The target is a DinB family protein from Alicyclobacillaceae, possibly a single domain of it: MTKVAPFADAWLRHRLITSDILDGLTDDHALEFKPWDGAMSLRELVVHMLVAADMFTSTVQNGSFSRPNPDALPKPTTLAELRAATHDFTNRTKDQLASISDETYDKMIDTTQVFGQPLPAHALLGIMKDHEIHHKGQLFVYGRMLGMEKMPPIVRRTI

The starting design is a 91-residue minibinder: SELEKLKKEVEYKKLLLLILKDFAEIAIEYILEEALEKAEKNGGKPTKEDIKKIPKAVSRIFSSLEKFEEEFKEVKKEKKEAEREDDDDDD

A model of the two together, with the target as the first chain:
């Protein structure tokens, strides 16, 4: 078992709750929902979560800060497209995490461009997971405000 | 079109900036935790040098964010200018 494996499992359990929330929505108008003026729309929040995880996993894998490809950003206009983007990005991030060796996990990653200094890979992954959990918590609020009656648990026991 | 390119660039830079702001906030806590772990190895007491490093590391994070904020503001300004030119074409 690699050093990353327990982290990757924990991250995925949280990400799958995001997918469970999206599966409970029924109206494409949900994509544009904002709980207050200036908030991210539901679409923006989910894309923010997907791209953030992808960017920092890629940064770890590459050994240096790696910007998202602007031509590869998801631009969903329906719930079906948002779910598809979530599925695709989840699988991509899962596969990238699985490829992180114990050597890479302990390595200093050149994040100087974004944080003014390098950070260890395991720190970047920890930041990524905290960010995922935080926004997942916000997504529960969006779901409830949109009228979802059945919510997934806040922690998933299985994948 | 130039306006369409600028709209996509504004969207991209906004997404990037929001992600980086979130990660920077969390990264500050990680930097503090690293200093505490180092202090435990030194007998549970941080050195003067360990303490001096924290404001510098935080300052570097904010300086990096300022660069991304300036990039976002610049492309927003360019988009506004392009929108004015597009409105003139409608007359």
């Amino acid at each position: 078992m690699t050093k990353v494996a327990p982290f990757a499992d924990a991250w995925l359990r949280h990400r799958l709750i995001t997918s469970d929330i999206l599966d409970g929505l029924t109206d494409d108008h949900a994509l544009e929902f904002k709980p207050w003026d200036g908030a991210m729309s539901l679409r923006e929040l989910v894309v923010h979560m997907l791209v953030a995880a992808d960017m920092f996993t890629s940064t770890v894998q590459n050994g240096s800060f790696s910007r998202p490809n602007p031509d590869a950003l998801p631009k969903p206009t329906t719930l079906a497209e948002l779910r598809a983007a979530t599925h695709d990005f989840t699988n991509r991030t899962k596969d990238q995490l699985a490829s992180i060796s114990d050597e890479t996990y302990d390595k200093m990653i050149d994040t100087t461009q974004v944080f003014g200094q390098p950070l260890p890979a395991h720190a970047l992954l920890g930041i990524m997971k905290d960010h995922e959990i935080h926004h997942k918590g916000q997504l529960f609020v969006y779901g409830r405000m949109l009228g979802m009656e059945k919510m997934p648990p806040i922690v998933r026991r299985t994948i | 079109s130039e306006l369409e390119k600028l709209k996509k660039e504004v969207e991209y830079k906004k997404l990037l900036l929001l992600i980086l702001k979130d990660f920077a906030e969390i990264a500050i806590e990680y930097i503090l935790e690293e200093a505490l772990e180092k202090a435990e190895k030194n007998g549970g007491k941080p050195t003067k040098e360990d303490i001096k490093k924290i404001p510098k590391a935080v300052s570097r994070i904010f300086s990096s964010l300022e660069k991304f904020e300036e990039e976002f503001k610049e492309v927003k300004k360019e988009k506004k200018e392009a929108e004015r030119e597009d409105d003139d074409d409608d007359d």

The site combines helices and loops. The binder's first helix lies across target H48, V51, A52, M55 and F56 and continues past I127, H131 and H135, while its second helix meets the target loop from Q113 to Q117. All structures here are computer models, and all effects on binding are predicted from them rather than measured. Each design is made from, and compared with, the best so far, called the incumbent.

The first design combines L15F, L20H and I61T. In the first helix, L15 touches target H48, V51 and L73, and L20 touches target F56 and V114; in the second, I61 rests on target F115. The edits are predicted to destabilize the complex greatly. F15 adds target V47, H20 trades target F56 for F65, and T61 hydrogen-bonds to the F115 backbone. However, binder L16, I19 and F23 lose hydrophobic contacts, suggesting that the helix sits less snugly.

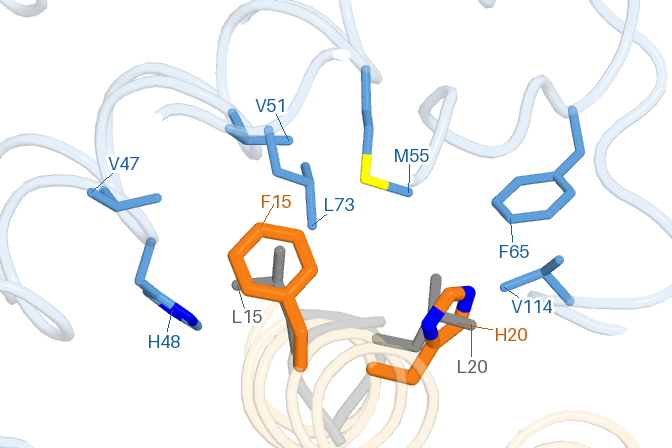
L15F and L20H near target V51, L73, F65 and V114, with old side chains gray, new ones orange and target residues blue. Each close-up shows one of several predicted models, with close polar atoms joined by dashes; some don't hold up in repeat predictions, and the text doesn't count them.

The next design pairs L16E with I19W. L16 lies against target M55 and R67, and I19 nestles among target H48, V51, A52 and M55. Strong destabilization is predicted, and the binder cannot be placed reliably. Tryptophan may be too large for the space around position 19, though the new charge could also contribute.

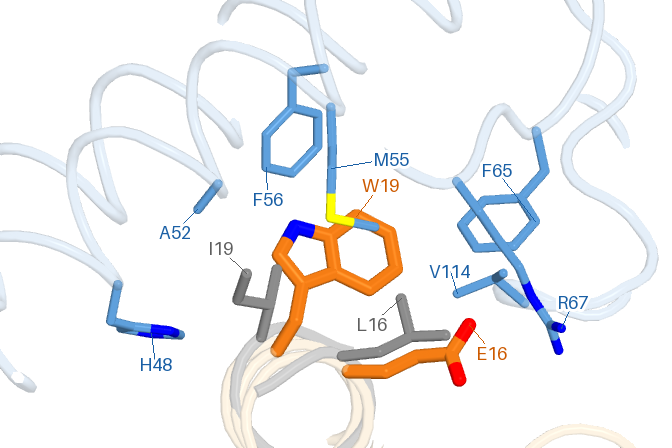
I19W and L16E beside target H48, A52, M55 and R67.

L15K, L18F and I61E alter the leucine on target V51 and L73, a leucine that grazes target H48, and the isoleucine on target F115. Together they are predicted to destabilize the complex severely. No dependable arrangement emerges, but putting charges against hydrophobic surfaces is a plausible cost.

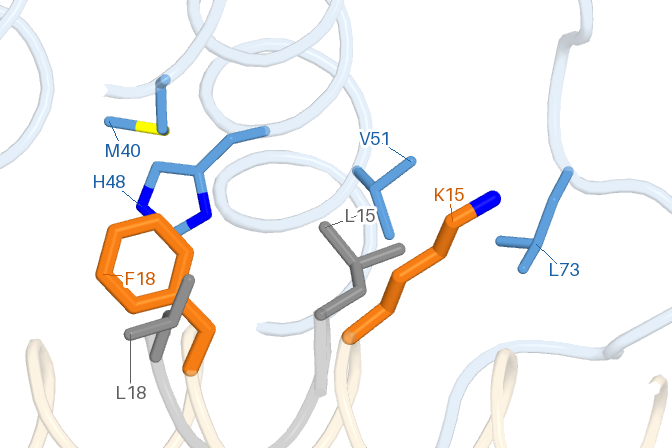
L15K and L18F with target M40, H48, V51 and L73.

E11A and A27L both fall in the first helix. E11 has no persistent partner, while A27 touches target F115. This design is predicted to stabilize the complex and becomes the incumbent, so both edits carry forward. L27 keeps F115 and also reaches target L119 and I127, apparently filling a hydrophobic gap between loop and helix. Some contacts lapse elsewhere, including the salt bridge from binder E71 to target R67. Since A11 still has no partner, L27 is the likelier cause, although it is not tested alone.

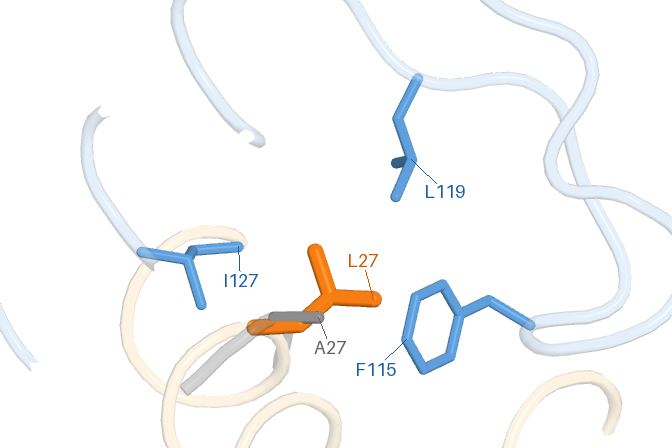
A27L among target F115, L119 and I127.

I61A, S64D and F68W rework the second helix. I61 touches target F115, S64 touches target V114 and F115 and hydrogen-bonds to the G116 backbone, and F68 leans on V114. The prediction is a much less stable complex. A61 forms a backbone hydrogen bond with F115, D64 meets target Q113 and V114, and W68 adds target F65 and R67. These gains probably cannot repay the lost packing on F115 and the lost bond to G116.

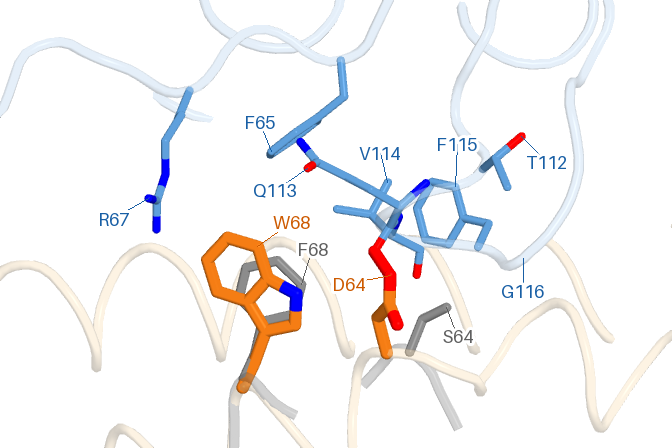
S64D and F68W near target F65, R67 and T112 through G116.

In L15M, I19E and R60N, the first two positions share target H48 and V51, and R60 lies against target G116. The combination is predicted to destabilize the complex greatly, leaving the binder's position uncertain. E19 is the chief suspect, because burying a carboxylate in a largely nonpolar pocket strips it of water.

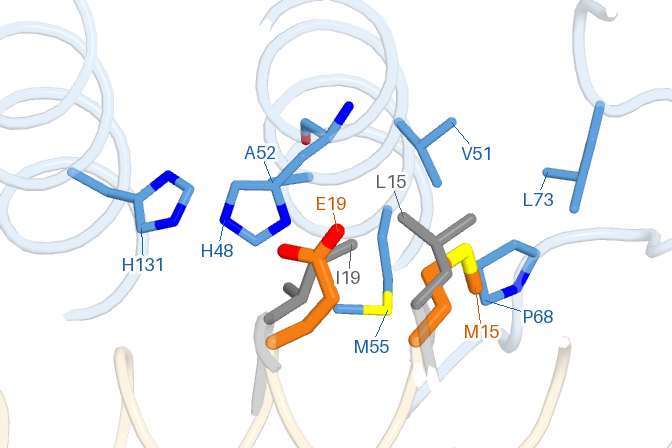
I19E and L15M with target H48, V51, A52, M55 and L73.

L15Y, D22P and Y30W span the first helix. L15 sits on target V51 and L73, D22 hydrogen-bonds to target H48, H131 and H135, and Y30 brushes target A123. A large destabilization is predicted, with no trustworthy model of the contacts. Proline cannot make the aspartate's hydrogen bonds and tends to break helices, which may be enough, though the larger rings could add strain.

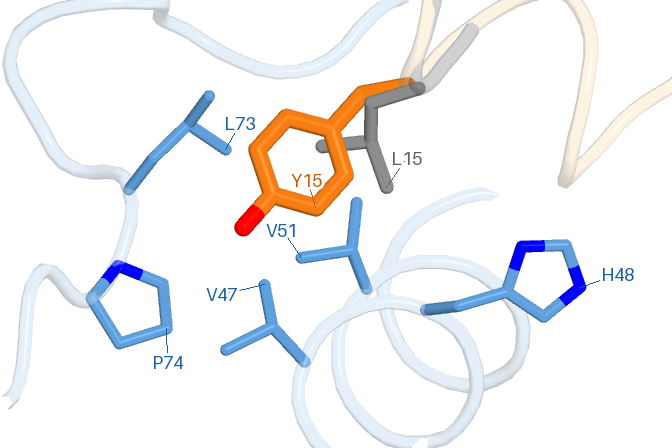
L15Y, laid onto the earlier design's pose, near target V47, H48, V51, L73 and P74.

L27T and A57G change the leucine among target F115, L119 and I127 and a second-helix alanine whose backbone bonds to target Q117. The pair is predicted to destabilize the complex. G57 keeps its bond, but T27 only skims the leucine's partners. Position 27 seems to need hydrophobic reach, and glycine may also loosen the second helix.

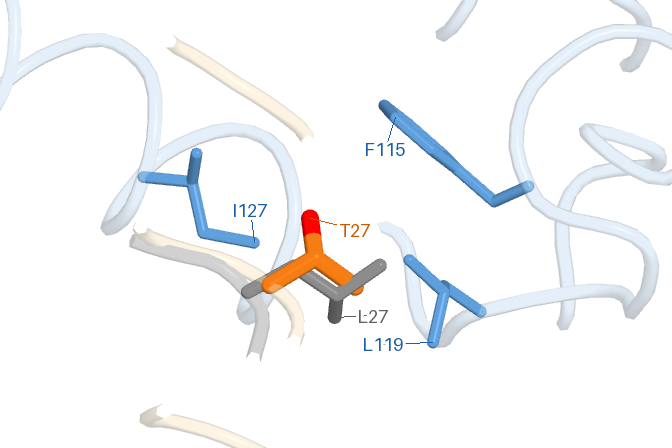
L27T facing target F115, L119 and I127.

Y12E and L27I come next. Y12 hydrogen-bonds to the backbone of target P68 and covers P68, P70 and L73, while L27 occupies the gap beside target F115. The complex is predicted to be destabilized. I27 retains all the leucine's partners, whereas E12 loses both the bond and the packing at P68. That points toward the missing tyrosine, whose ring suits a proline-rich loop, without excluding an effect of isoleucine's shape.

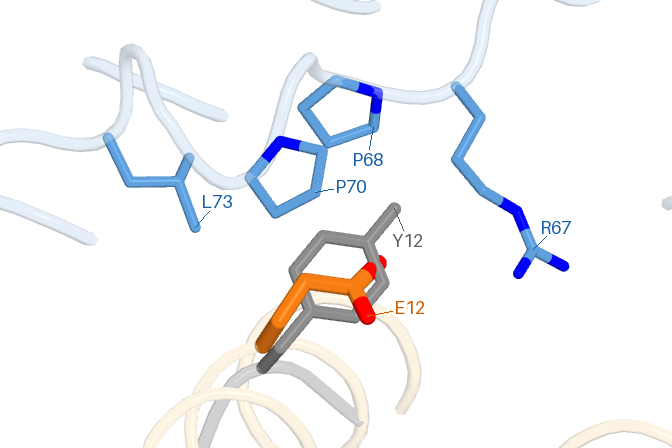
Y12E beside target R67, P68, P70 and L73.

A24F and Y30M replace residues in marginal contact with target F115 and A123, respectively. These edits are predicted to destabilize the complex. F24 now presses on target V114 and F115, and M30 on target A123 and I127. Yet binder L20 loses target F56, I26 loses target D130, and A57 loses its bond to target Q117. Added bulk in one place may displace good contacts in others.

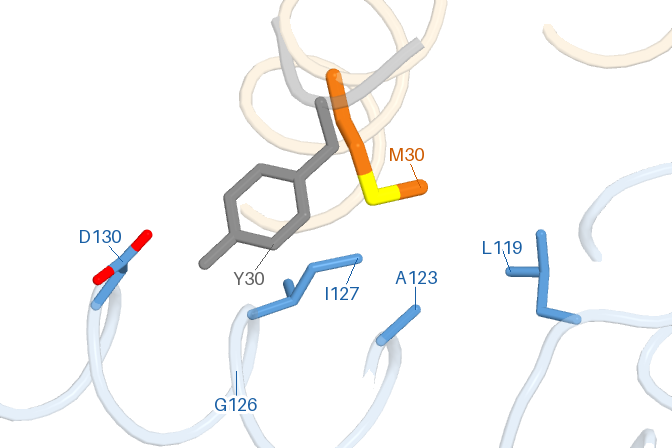
Y30M near target L119, A123, G126, I127 and D130.

F23Y adds a hydroxyl to a ring surrounded by target F56, F115, I127, M128 and H131, and the accompanying I26V shortens a residue touching target I127, D130 and H131. Destabilization is the predicted result. Y23 loses F115, and V26 keeps only I127. A polar group in hydrophobic surroundings and thinner packing at position 26 could each be responsible.

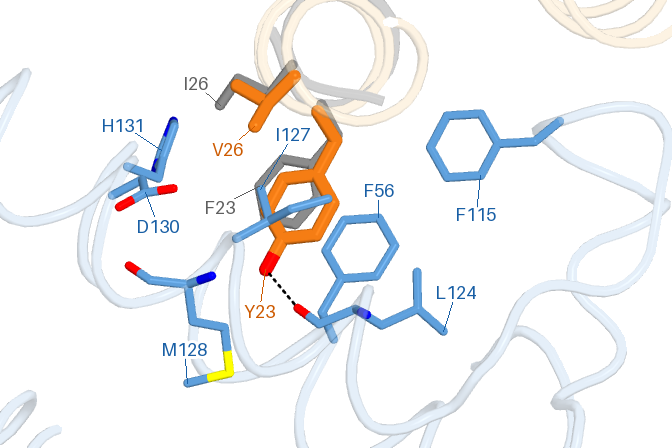
F23Y and I26V among target F56, F115, I127, D130 and H131.

D22L and F68L replace the aspartate bonded to the target's histidine cluster and the ring on target V114. This design is predicted to destabilize the complex. L22 still touches target H131 but makes none of the hydrogen bonds, and L68 scarcely reaches V114. The histidines probably favor a polar acceptor, although the weaker loop contact may share the blame.

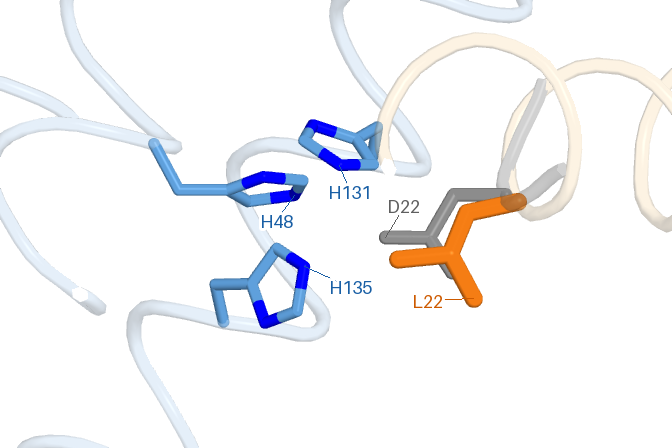
D22L with target H48, H131 and H135.

L16E returns, now with L18R. In the incumbent, L16 touches target M55 and L18 just reaches target H48. Predicted stability is essentially unchanged, and the incumbent stays. E16 forms a salt bridge with target R67, as does binder E71, and R18 lies along target M40. These positions seem able to accommodate charge, which strengthens the suspicion that I19W drove the earlier loss with L16E.

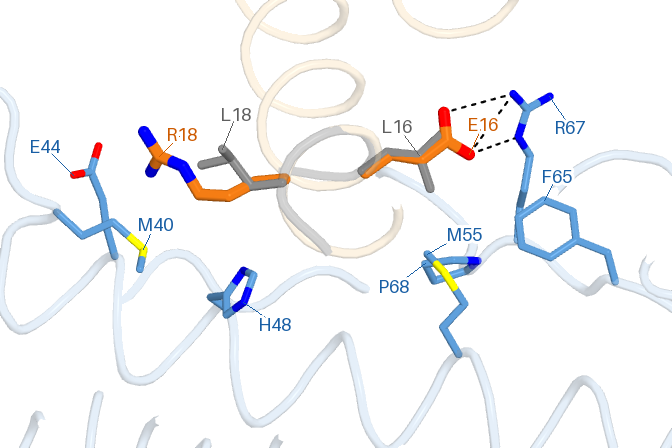
L16E and L18R near target M40, E44, M55 and R67.

F23L and Y30W shrink the residue between target F56 and H131 and enlarge the one that brushes target A123. They are predicted to destabilize the complex strongly. L23 loses target M128 and H131, while W30 settles against target P120 and A123. Binder L16 and L20 also let go of target M55 and F56, so the peripheral gain may not offset looser central packing.

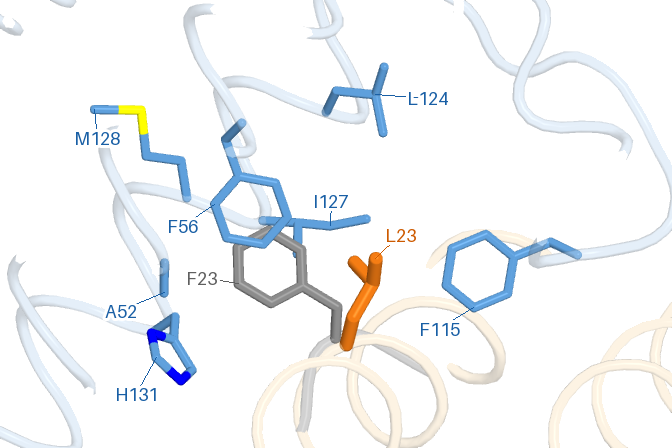
F23L among target F56, F115, I127, M128 and H131.

Another design carries L20E, Y30F and L65F. L20 contacts target F56, V114 and F115, whereas binder Y30 and L65 only graze target A123 and V114. The complex is predicted to be far less stable, and no convincing binding geometry is found. A charge in the hydrophobic surroundings of position 20 is the most likely liability.

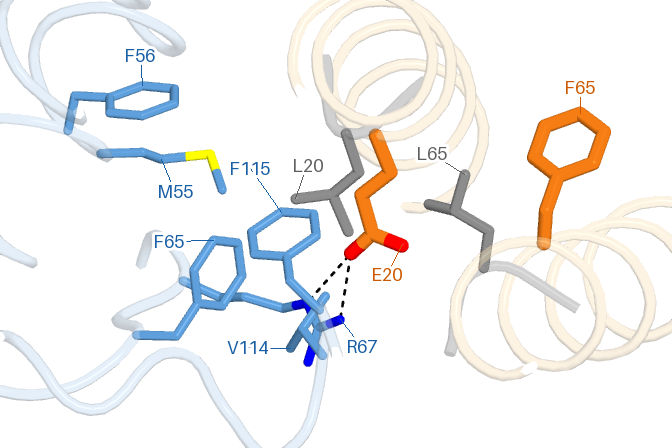
Binder edits L20E and L65F near target F56, F65, V114 and F115.

L16F, A24K and I61P alter a contact with target M55, a faint one with target F115 and a firmer one with F115, respectively. Severe destabilization is predicted. F16 spreads over target M55, F65, R67 and P68, K24 bonds to the backbone of target V114, and P61 keeps F115. Binder S64, however, loses its hold on target F115 and G116, perhaps because proline distorts the second helix.

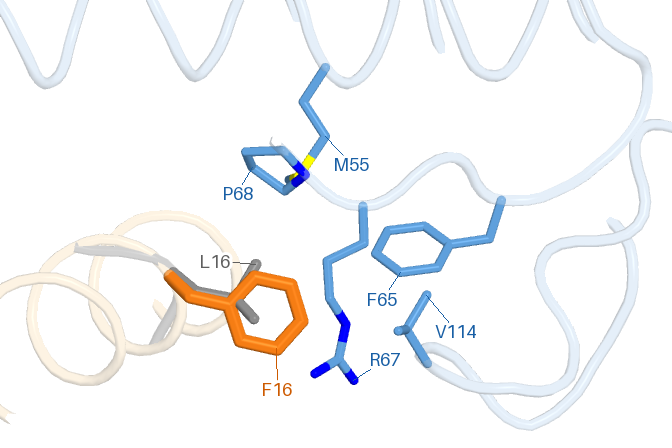
L16F beside target M55, F65, R67 and P68.

F23R and F68M remove the ring among target F56, F115 and I127 and the ring on target V114. The edits are predicted to destabilize the complex greatly, and the modelled placement is too uncertain to give contacts. Arginine's charge is probably hard to bury among these nonpolar neighbors.

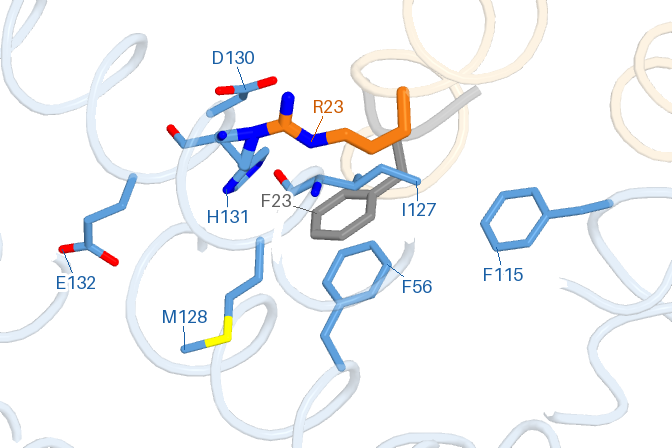
F23R with target F56, F115, I127, M128 and H131.

F23A, K53T and S64L involve both helices. F23 contacts target F56, F115, I127, M128 and H131, K53 has no lasting partner, and S64 touches target V114 and F115 while bonding to G116. This design is predicted to stabilize the complex and becomes the incumbent. A23 keeps only F56 and F115, T53 remains unengaged, and L64 gives up the hydrogen bond while covering target Q113, V114 and F115. Better loop packing may help, and alanine may let the first helix settle differently, as binder Y30 now hydrogen-bonds to target G126, I127 and D130. No edit is isolated, however, and the contacts do not explain why alanine is accepted when the design with L23 fares so poorly.

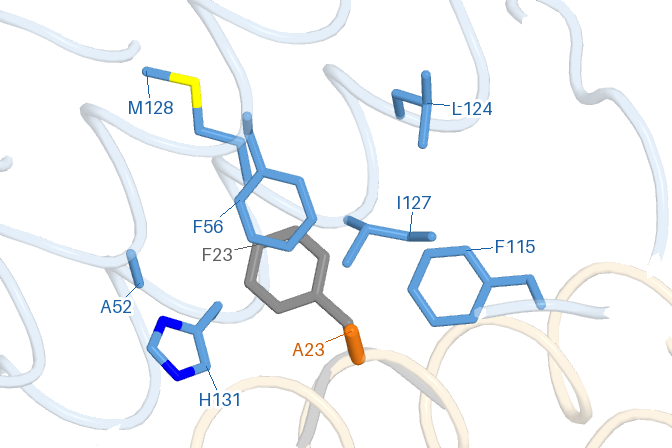
F23A among target A52, F56, F115, I127 and H131.

The best design overall carries E11A, F23A, A27L, K53T and S64L, and is predicted to form a more stable complex than the start, with a confidently modelled interface: SELEKLKKEVAYKKLLLLILKDAAEILIEYILEEALEKAEKNGGKPTKEDIKTIPKAVSRIFSLLEKFEEEFKEVKKEKKEAEREDDDDDD

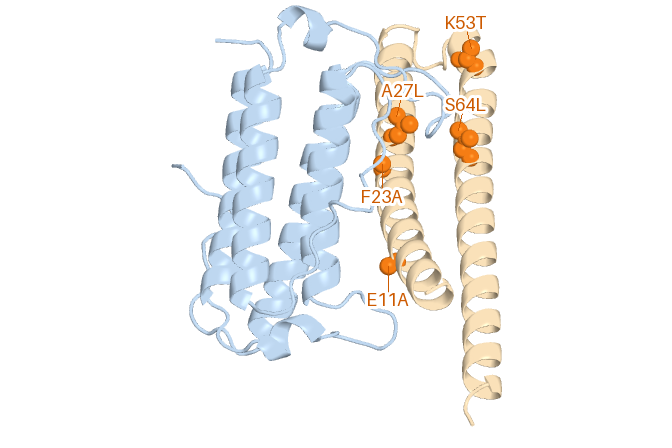
The final complex, with the target pale blue, the binder pale orange and side chains that differ from the start as orange spheres.

Against this target, the predictions favor a first helix with aliphatic side chains of moderate size: L15 and I19 around target H48 and V51, L20 on target V114 and F115, I26 on target I127, and L27 between target F115, L119 and I127. They also favor keeping Y12 on the target's proline-rich loop and D22 at its histidines. Position 23 can be phenylalanine or, alongside T53 and L64, alanine, and no design replacing Y30 improves on its incumbent. On the second helix, the preferred design holds the target's V114 loop with hydrophobic L64 and F68 and a hydrogen bond from R60.

Because the edits come in groups, the cautions are inferences. The predictions disfavor charge at binder positions 15, 19, 20, 23 and 61, proline within either helix, and larger rings that win contacts at their neighbors' expense. Charge appears tolerable at positions 16 and 18, where E16 can pair with target R67, but it brings no predicted gain.